# Minibinder variants against a SET domain-containing protein

A tyrosine near the C-terminal end of the target, a SET domain-containing protein, offers its broad ring at one end of the binding site. From the helical surface around it, the site runs across a group of strands to a loop bearing a glutamate. The binder is a helical miniprotein of 73 residues.

Target sequence: MDKVYVAVSTIHGNGVFARCAIQEGQRILMIDDSRIVTDDAPLRPENGEYEHHCDYVEKGKVILMQEPERSINHSCDPNVYIRQVAGVRYVYAMRAIHAEEELTFDYCINGYGDGVWHCTCGSPQCRKTIHIDFFQLPREKQREYLPYLDTWFIREFKKKVEEIYKNTSVKP

Starting binder sequence: MREEIEAAARSEDLDVIENMIQRIVDEGTDEDLDRLTRAVARGGDPFLLLVVLGLIKNVAKSAGLTYTPPRLQ

In silico complex, binder last:
Amino acid sequence: MDKVYVAVSTIHGNGVFARCAIQEGQRILMIDDSRIVTDDAPLRPENGEYEHHCDYVEKGKVILMQEPERSINHSCDPNVYIRQVAGVRYVYAMRAIHAEEELTFDYCINGYGDGVWHCTCGSPQCRKTIHIDFFQLPREKQREYLPYLDTWFIREFKKKVEEIYKNTSVKP
Amino acid sequence: MREEIEAAARSEDLDVIENMIQRIVDEGTDEDLDRLTRAVARGGDPFLLLVVLGLIKNVAKSAGLTYTPPRLQ
């Protein structure tokens, strides 16, 4: 909202950009999860509502994302992450973000399911084919992203997450 | 707040623990975070402890704070 704006992206379509410098760990915006997609409240293509606008969260709940968060593009070298606090999801900075820098999220963080798409994020670290499933990430990436996993995701996939932690060496 | 910290740790519920962390960062002290950390450690689940330490770091950082956890046995 006050910290971000939507504009044409060099990654894809529109993107979300910082209005000002944002410090590492700073809360950037609240995610509007009020539009839940159900049989009784389906997507309405006549209103521009499509499946690629949806986010999948705890217990298979499907959220129709709103602006500006809908326009946050994927990057294989992201600068934001999402964390739920007291039932509300917020976007946080993974690192310092300069004014006018595009905010990007790795869609695989907290991701599950069968989504697959071709990535053109332009990062030197681009994985090219993206499975929107955290556990299909390269193991090194899974370890890198552990601090950014949400509590609901850790709870729902506890055994799989625990396996990653057991294989992470803690040197004396 | 002491009793609530101990109860949160015993619950082993990440949502309960995260809420307690947020309250401590908002209204408490580093000693309260140490108490929570030690209480989780006493539960004997090293996976839970590592997750909780990460949560503390993230919540504290969001508030503009740096937290150094206590030495654990």

All structures and binding outcomes here are computed, and none has been measured.

That tyrosine is target Tyr165, and in the starting design it meets Phe47, Leu50 and Val51 from helix 4 of the binder. Further along that helix, Lys61 pairs with target Glu24. From binder helix 2, Leu14 rests against target Thr151 and Ile154, while Asp15 and Glu18 form salt bridges with target Arg155 and Arg83, respectively. Each mutant is made from the current lead and compared with it, beginning with this design.

Mutant 1. The thing to know about L50Y is that it is predicted to strengthen the interaction with the target. Binder Leu50, in helix 4, touches only target Tyr165, whereas tyrosine keeps that contact and also reaches Leu146. The larger ring probably covers more of this nonpolar surface. The gain comes even though binder Val51 loses touch with Tyr165 and binder Asp45 ends up near the like-charged target Glu162. L50Y is carried forward.

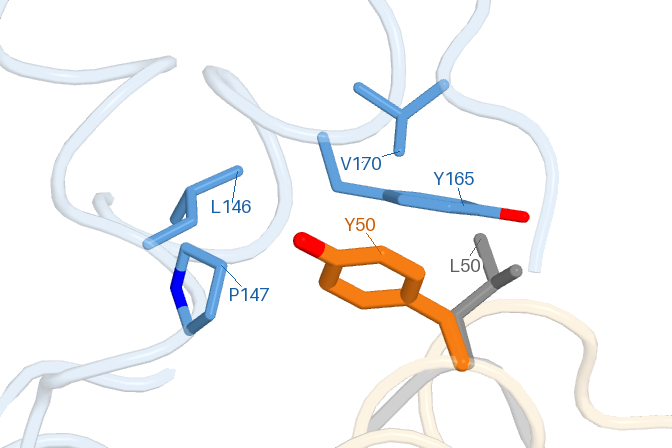
L50Y, with the old side chain in gray, the new one in orange, and target Leu146, Pro147, Tyr165 and Val170 in blue. These views use one predicted model apiece and draw its polar contacts as dashes; the discussion ignores those that don't recur across predictions.

Mutant 2. L14Q leaves the binder's predicted hold on the target looser than that of the current lead. In helix 2, leucine lies against target Thr151 and Ile154, and glutamine trades this packing for a hydrogen bond to the Thr151 backbone. Binder Lys61 also loses its salt bridge and packing with target Glu24. A polar amide seems a poor substitute for hydrocarbon on this patch, and Leu14 stays.

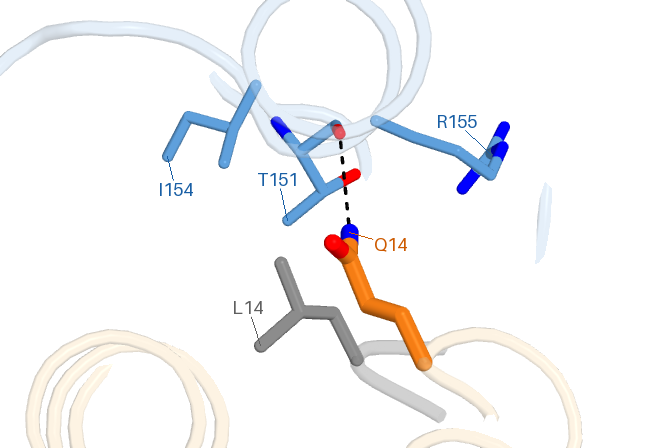
L14Q beside target Thr151, Ile154 and Arg155.

Mutant 3. Due to L14R, the modelled interaction is severely undermined. The binder cannot be placed on the target with confidence, so there are no new contacts to interpret. A plausible reading is that a long, charged side chain suits neither the nonpolar patch at target Thr151 and Ile154 nor the positive charge of nearby Arg155. The mutation is dropped.

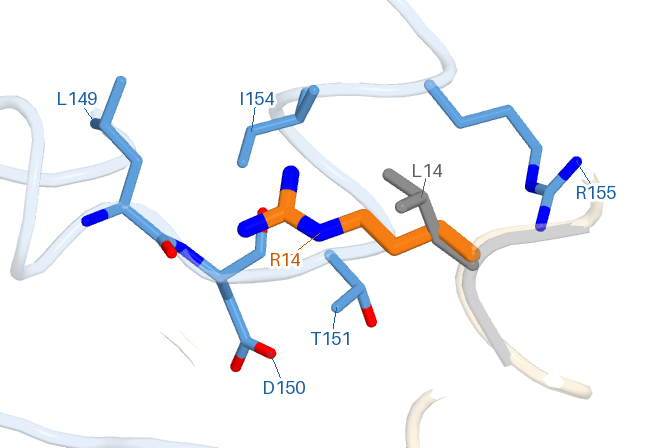
L14R laid onto the earlier design's pose, with target Leu149, Asp150, Thr151, Ile154 and Arg155.

Mutant 4. The main point about E18Q is that it greatly strengthens predicted binding. Binder Glu18, in helix 2, forms a salt bridge with target Arg83. Glutamine still engages that arginine through a hydrogen bond, and adds another to the backbone of target Gln84. An amide can donate a hydrogen bond where a carboxylate cannot, and it costs less to take out of water, which may be why it suits this strand. E18Q joins L50Y in the current lead.

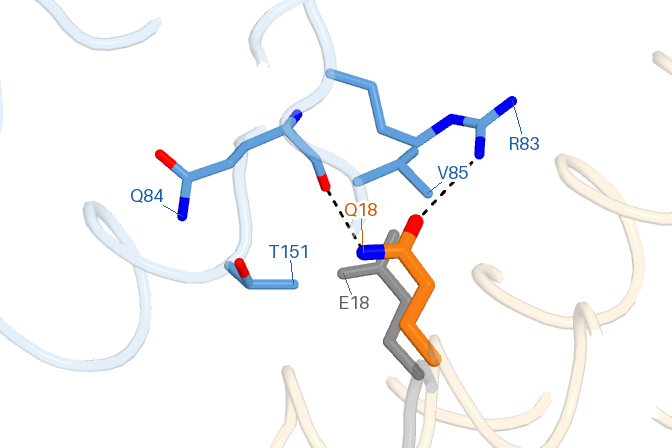
E18Q with target Arg83, Gln84, Val85 and Thr151.

Mutant 5. F47Y and K61Y together leave the computed hold on the target far looser. In the current lead, binder Phe47 sits among target Ile154, Val161, Glu162 and Tyr165, while Lys61, at the other end of helix 4, lies against target Glu24 and Gly25. The mutant yields no reliable bound structure. Burying a hydroxyl at position 47 could be costly, as could removing the charge that pairs with Glu24, but the effects cannot be separated. Neither mutation is kept.

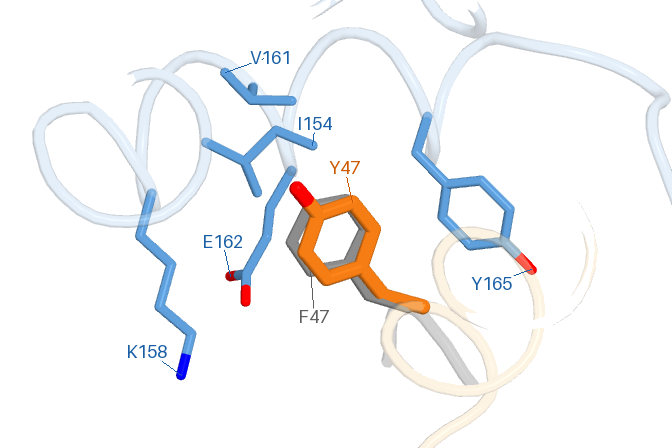
F47Y among target Ile154, Lys158, Val161, Glu162 and Tyr165.

Mutant 6. With F47M alone, the predicted interaction is badly undermined. Methionine retains target Val161, Glu162 and Tyr165, but touches Lys158 in place of Ile154. Binder Tyr50 also leaves target Leu146 for Val170, and binder Val51 regains Tyr165. The flexible chain probably fills the space between these helical residues less well than a flat, rigid ring. Phe47 stays.

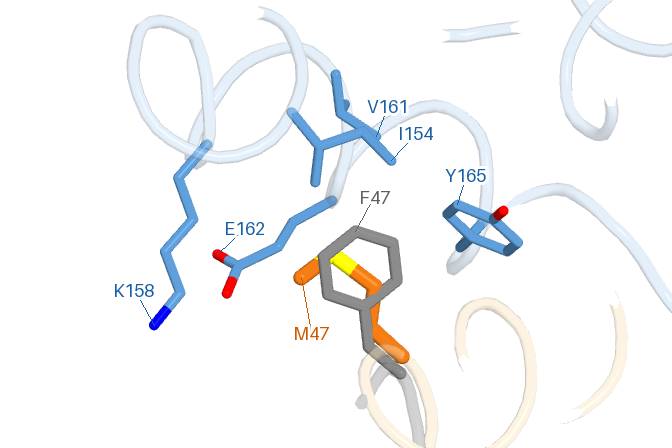
F47M with target Ile154, Lys158, Val161, Glu162 and Tyr165.

Mutant 7. The thing to know about L14F with L55V is that the pair sharply weakens the modelled interaction. Binder Phe14 keeps the leucine's contacts with target Thr151 and Ile154 and adds Arg155. In helix 4, Val55 gives up the packing that Leu55 has on Thr151 and only grazes target Arg83. Hydrogen bonds from binder Gln18, Asn58 and Ser62 to target Arg83, Pro147 and Gly25, respectively, also disappear. More bulk on one helix and less on the other may shift how the binder sits, though neither mutation can be blamed alone. Both are dropped.

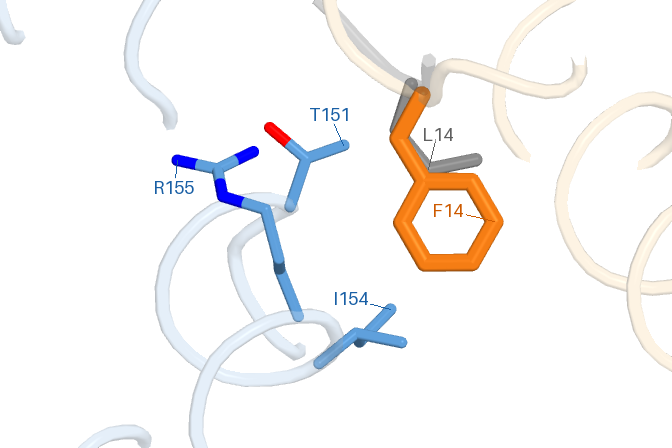
L14F next to target Thr151, Ile154 and Arg155.

Mutant 8. Q22V and A60V leave the binder's predicted hold tighter than that of the current lead. Neither original residue makes a lasting contact with the target. Afterwards Val22, in helix 2, just brushes target Val85, and Val60, in helix 4, still makes none. Elsewhere, binder Gln18 gains packing on Val85, Leu55 reaches target Arg83, and Asn58 moves its hydrogen bond from target Pro147 to Tyr81. Binder Asp15 and Gln18 lose their hydrogen bonds to target Thr151 and Arg83, respectively. The valines' own contacts do not explain the gain, which may be indirect. Both are carried forward.

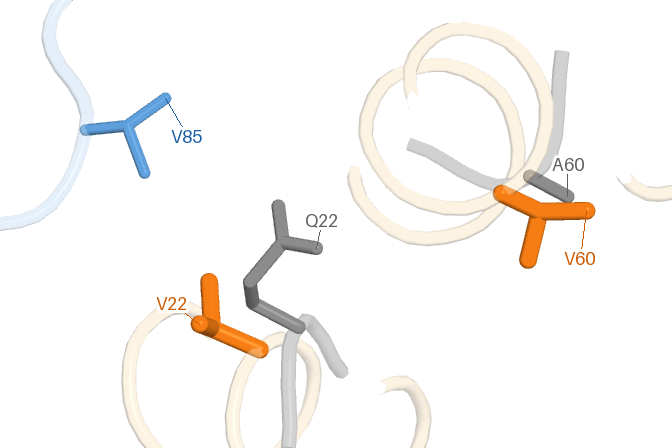
Q22V and A60V, shown with target Val85.

Mutant 9. Due to Q18N and D45N, the computed interaction is undermined. The shorter binder Asn18 keeps the hydrogen bond to the target Gln84 backbone but no longer lies against Val85. Asn45, in a binder loop, removes the like-charge approach to target Glu162. Binder Asp15 and Asn19 gain hydrogen bonds, while Asn58 comes away from target Arg83 and Tyr92. Lost packing may outweigh any electrostatic relief, although neither mutation is tested alone. The current lead stands.

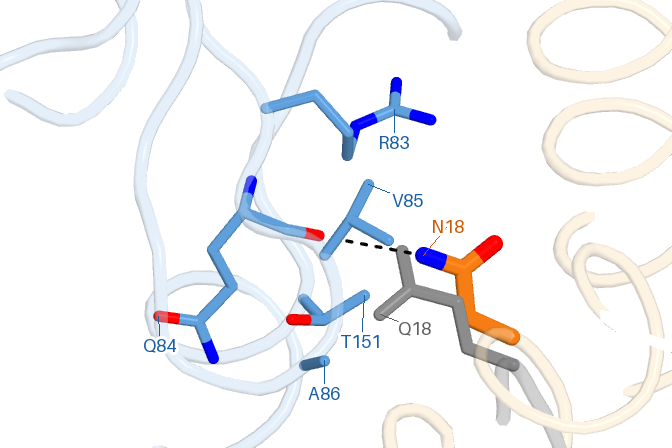
Q18N with target Arg83, Gln84, Val85, Ala86 and Thr151.

Mutant 10. What matters about F47M, now made alongside Val22 and Val60, is that it again greatly weakens predicted binding. Methionine once more exchanges target Ile154 for Lys158, and binder Tyr50 once more leaves target Leu146. Binder Asn58 loses packing too, and new contacts from Tyr50 and Leu53 to target Lys171 and Pro172 do not compensate. The same pattern in two backgrounds suggests that the phenyl ring helps seat this end of helix 4, and it is retained.

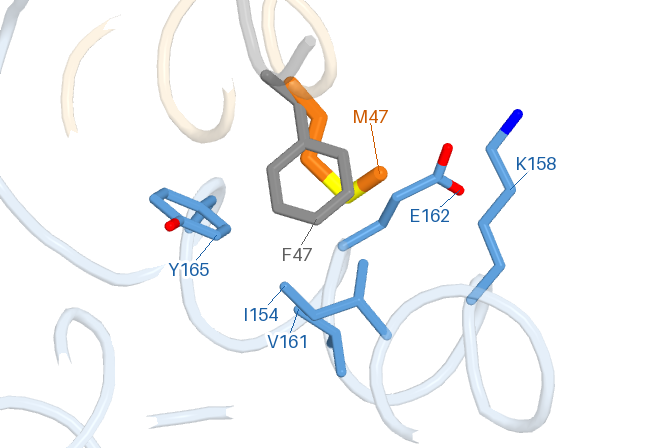
F47M surrounded by target Ile154, Lys158, Val161, Glu162 and Tyr165.

Mutant 11. L14S with K61Y leaves the modelled hold on the target looser. Binder Ser14 makes only glancing contact with target Thr151 and Arg155 and loses Ile154. Binder Tyr61 lies against target Glu24 and Gly25 but cannot form the lysine's salt bridge, while neighboring Ser62 gains a backbone hydrogen bond with Gly25. The lost packing, the lost charge pair or both could be responsible. Neither mutation is kept.

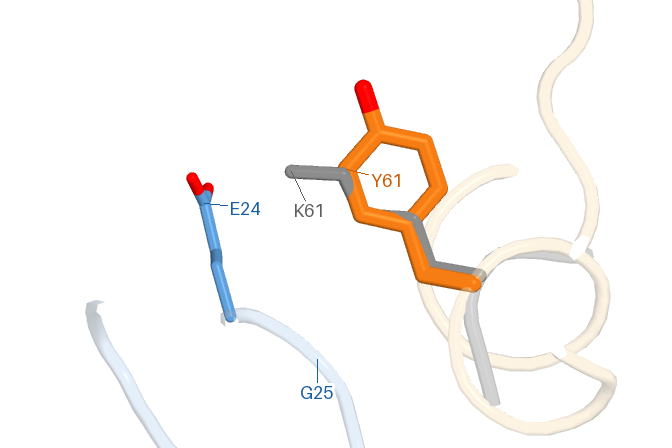
K61Y beside target Glu24 and Gly25.

Mutant 12. As a result of F47P, the predicted interaction is heavily undermined. No trustworthy bound arrangement emerges. Proline removes the ring that meets target Ile154, Val161, Glu162 and Tyr165, and it constrains the backbone directly after binder Pro46. Given the methionine results, the missing ring is a likely contributor. The mutation is dropped.

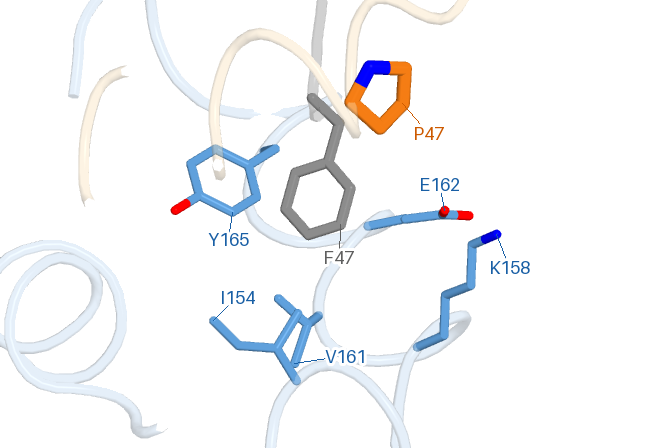
F47P with target Ile154, Lys158, Val161, Glu162 and Tyr165.

Mutant 13. The thing to know about Q18N with Y50H is that the pair is expected to weaken binding greatly. Binder Asn18 again keeps its bond to target Gln84 and loses Val85, while His50 keeps target Tyr165 and loses Leu146. Binder Asn58 parts from target Tyr81, Arg83 and Tyr92. New polar contacts, including a salt bridge from binder Asp13 to target Arg155, do not make up the difference. Both smaller side chains appear to surrender useful packing, in unknown proportions, and neither is kept.

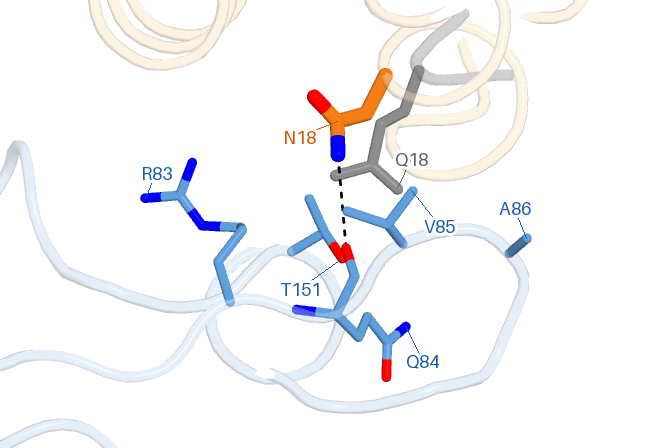
Q18N near target Arg83, Gln84, Val85, Ala86 and Thr151.

Mutant 14. N19R leaves the binder's predicted hold about as it was. Asn19, in helix 2, hardly reaches target Ala86, whereas arginine rests against it, and binder Gln18 gains a hydrogen bond to the Ala86 backbone. These additions at a target loop may be too slight to repay the cost of ordering a long side chain. The current lead keeps Asn19.

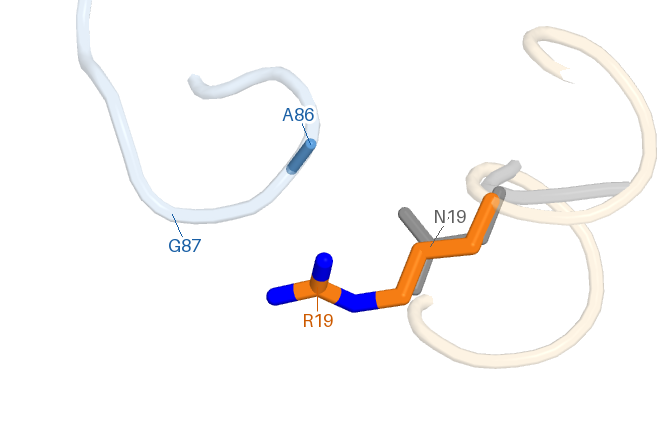
N19R beside target Ala86 and Gly87.

Mutant 15. With P46V, the modelled interaction is essentially undisturbed. Binder Pro46, at the start of helix 4, touches target Tyr165 and hydrogen-bonds to it through the backbone, while valine makes no stable contact. Binder Gln18 and Tyr50 lose some packing, but Asp15, Phe47 and Asn58 gain contacts, and Asp45 is no longer close to target Glu162. The changes may simply cancel. Pro46 stays.

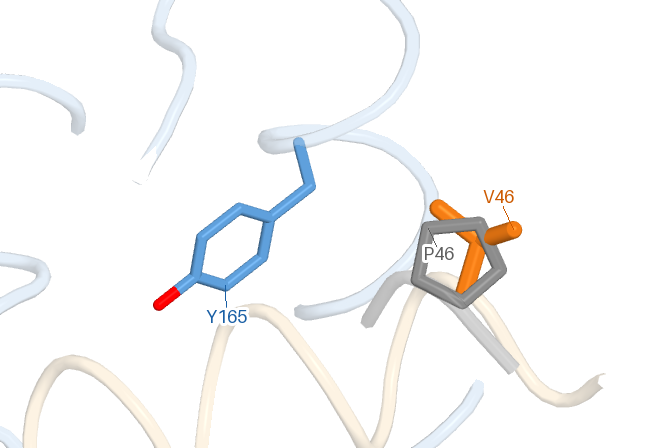
P46V with target Tyr165.

The best design overall is mutant 8, which carries E18Q, Q22V, L50Y and A60V. It is predicted to bind far better than the starting design, and its interface is modelled with confidence.

Final binder sequence: MREEIEAAARSEDLDVIQNMIVRIVDEGTDEDLDRLTRAVARGGDPFLLYVVLGLIKNVVKSAGLTYTPPRLQ

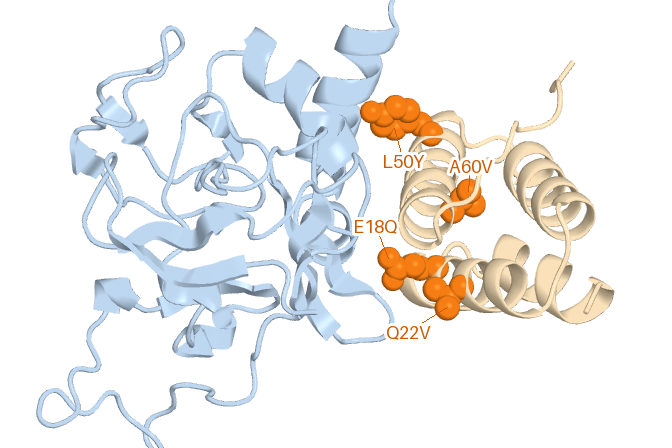
The whole final complex, with the target in pale blue, the binder in pale orange and the side chains that differ from the start as orange spheres.

On the target's helical surface, the predictions favor well-fitted nonpolar and aromatic side chains: phenylalanine at binder position 47 against Ile154, Val161 and Tyr165, tyrosine at 50 spanning Leu146 and Tyr165, and leucine at 14 on Thr151 and Ile154. Along the target strand, they favor a neutral glutamine at binder position 18, able to bond to the Gln84 backbone and long enough to reach Val85. Valines at 22 and 60 are favored as a pair. Binder Leu55 and Lys61 are reasonable to keep, though the evidence comes only from double mutants, and positions 19 and 46 each tolerate the one substitution tried.

The predictions argue against polar or charged residues at 14, losing the phenyl ring at 47, and a negative charge at 18, even one that forms a salt bridge. Extra hydrogen bonds elsewhere generally fail to restore predicted binding once packing at these central positions is lost.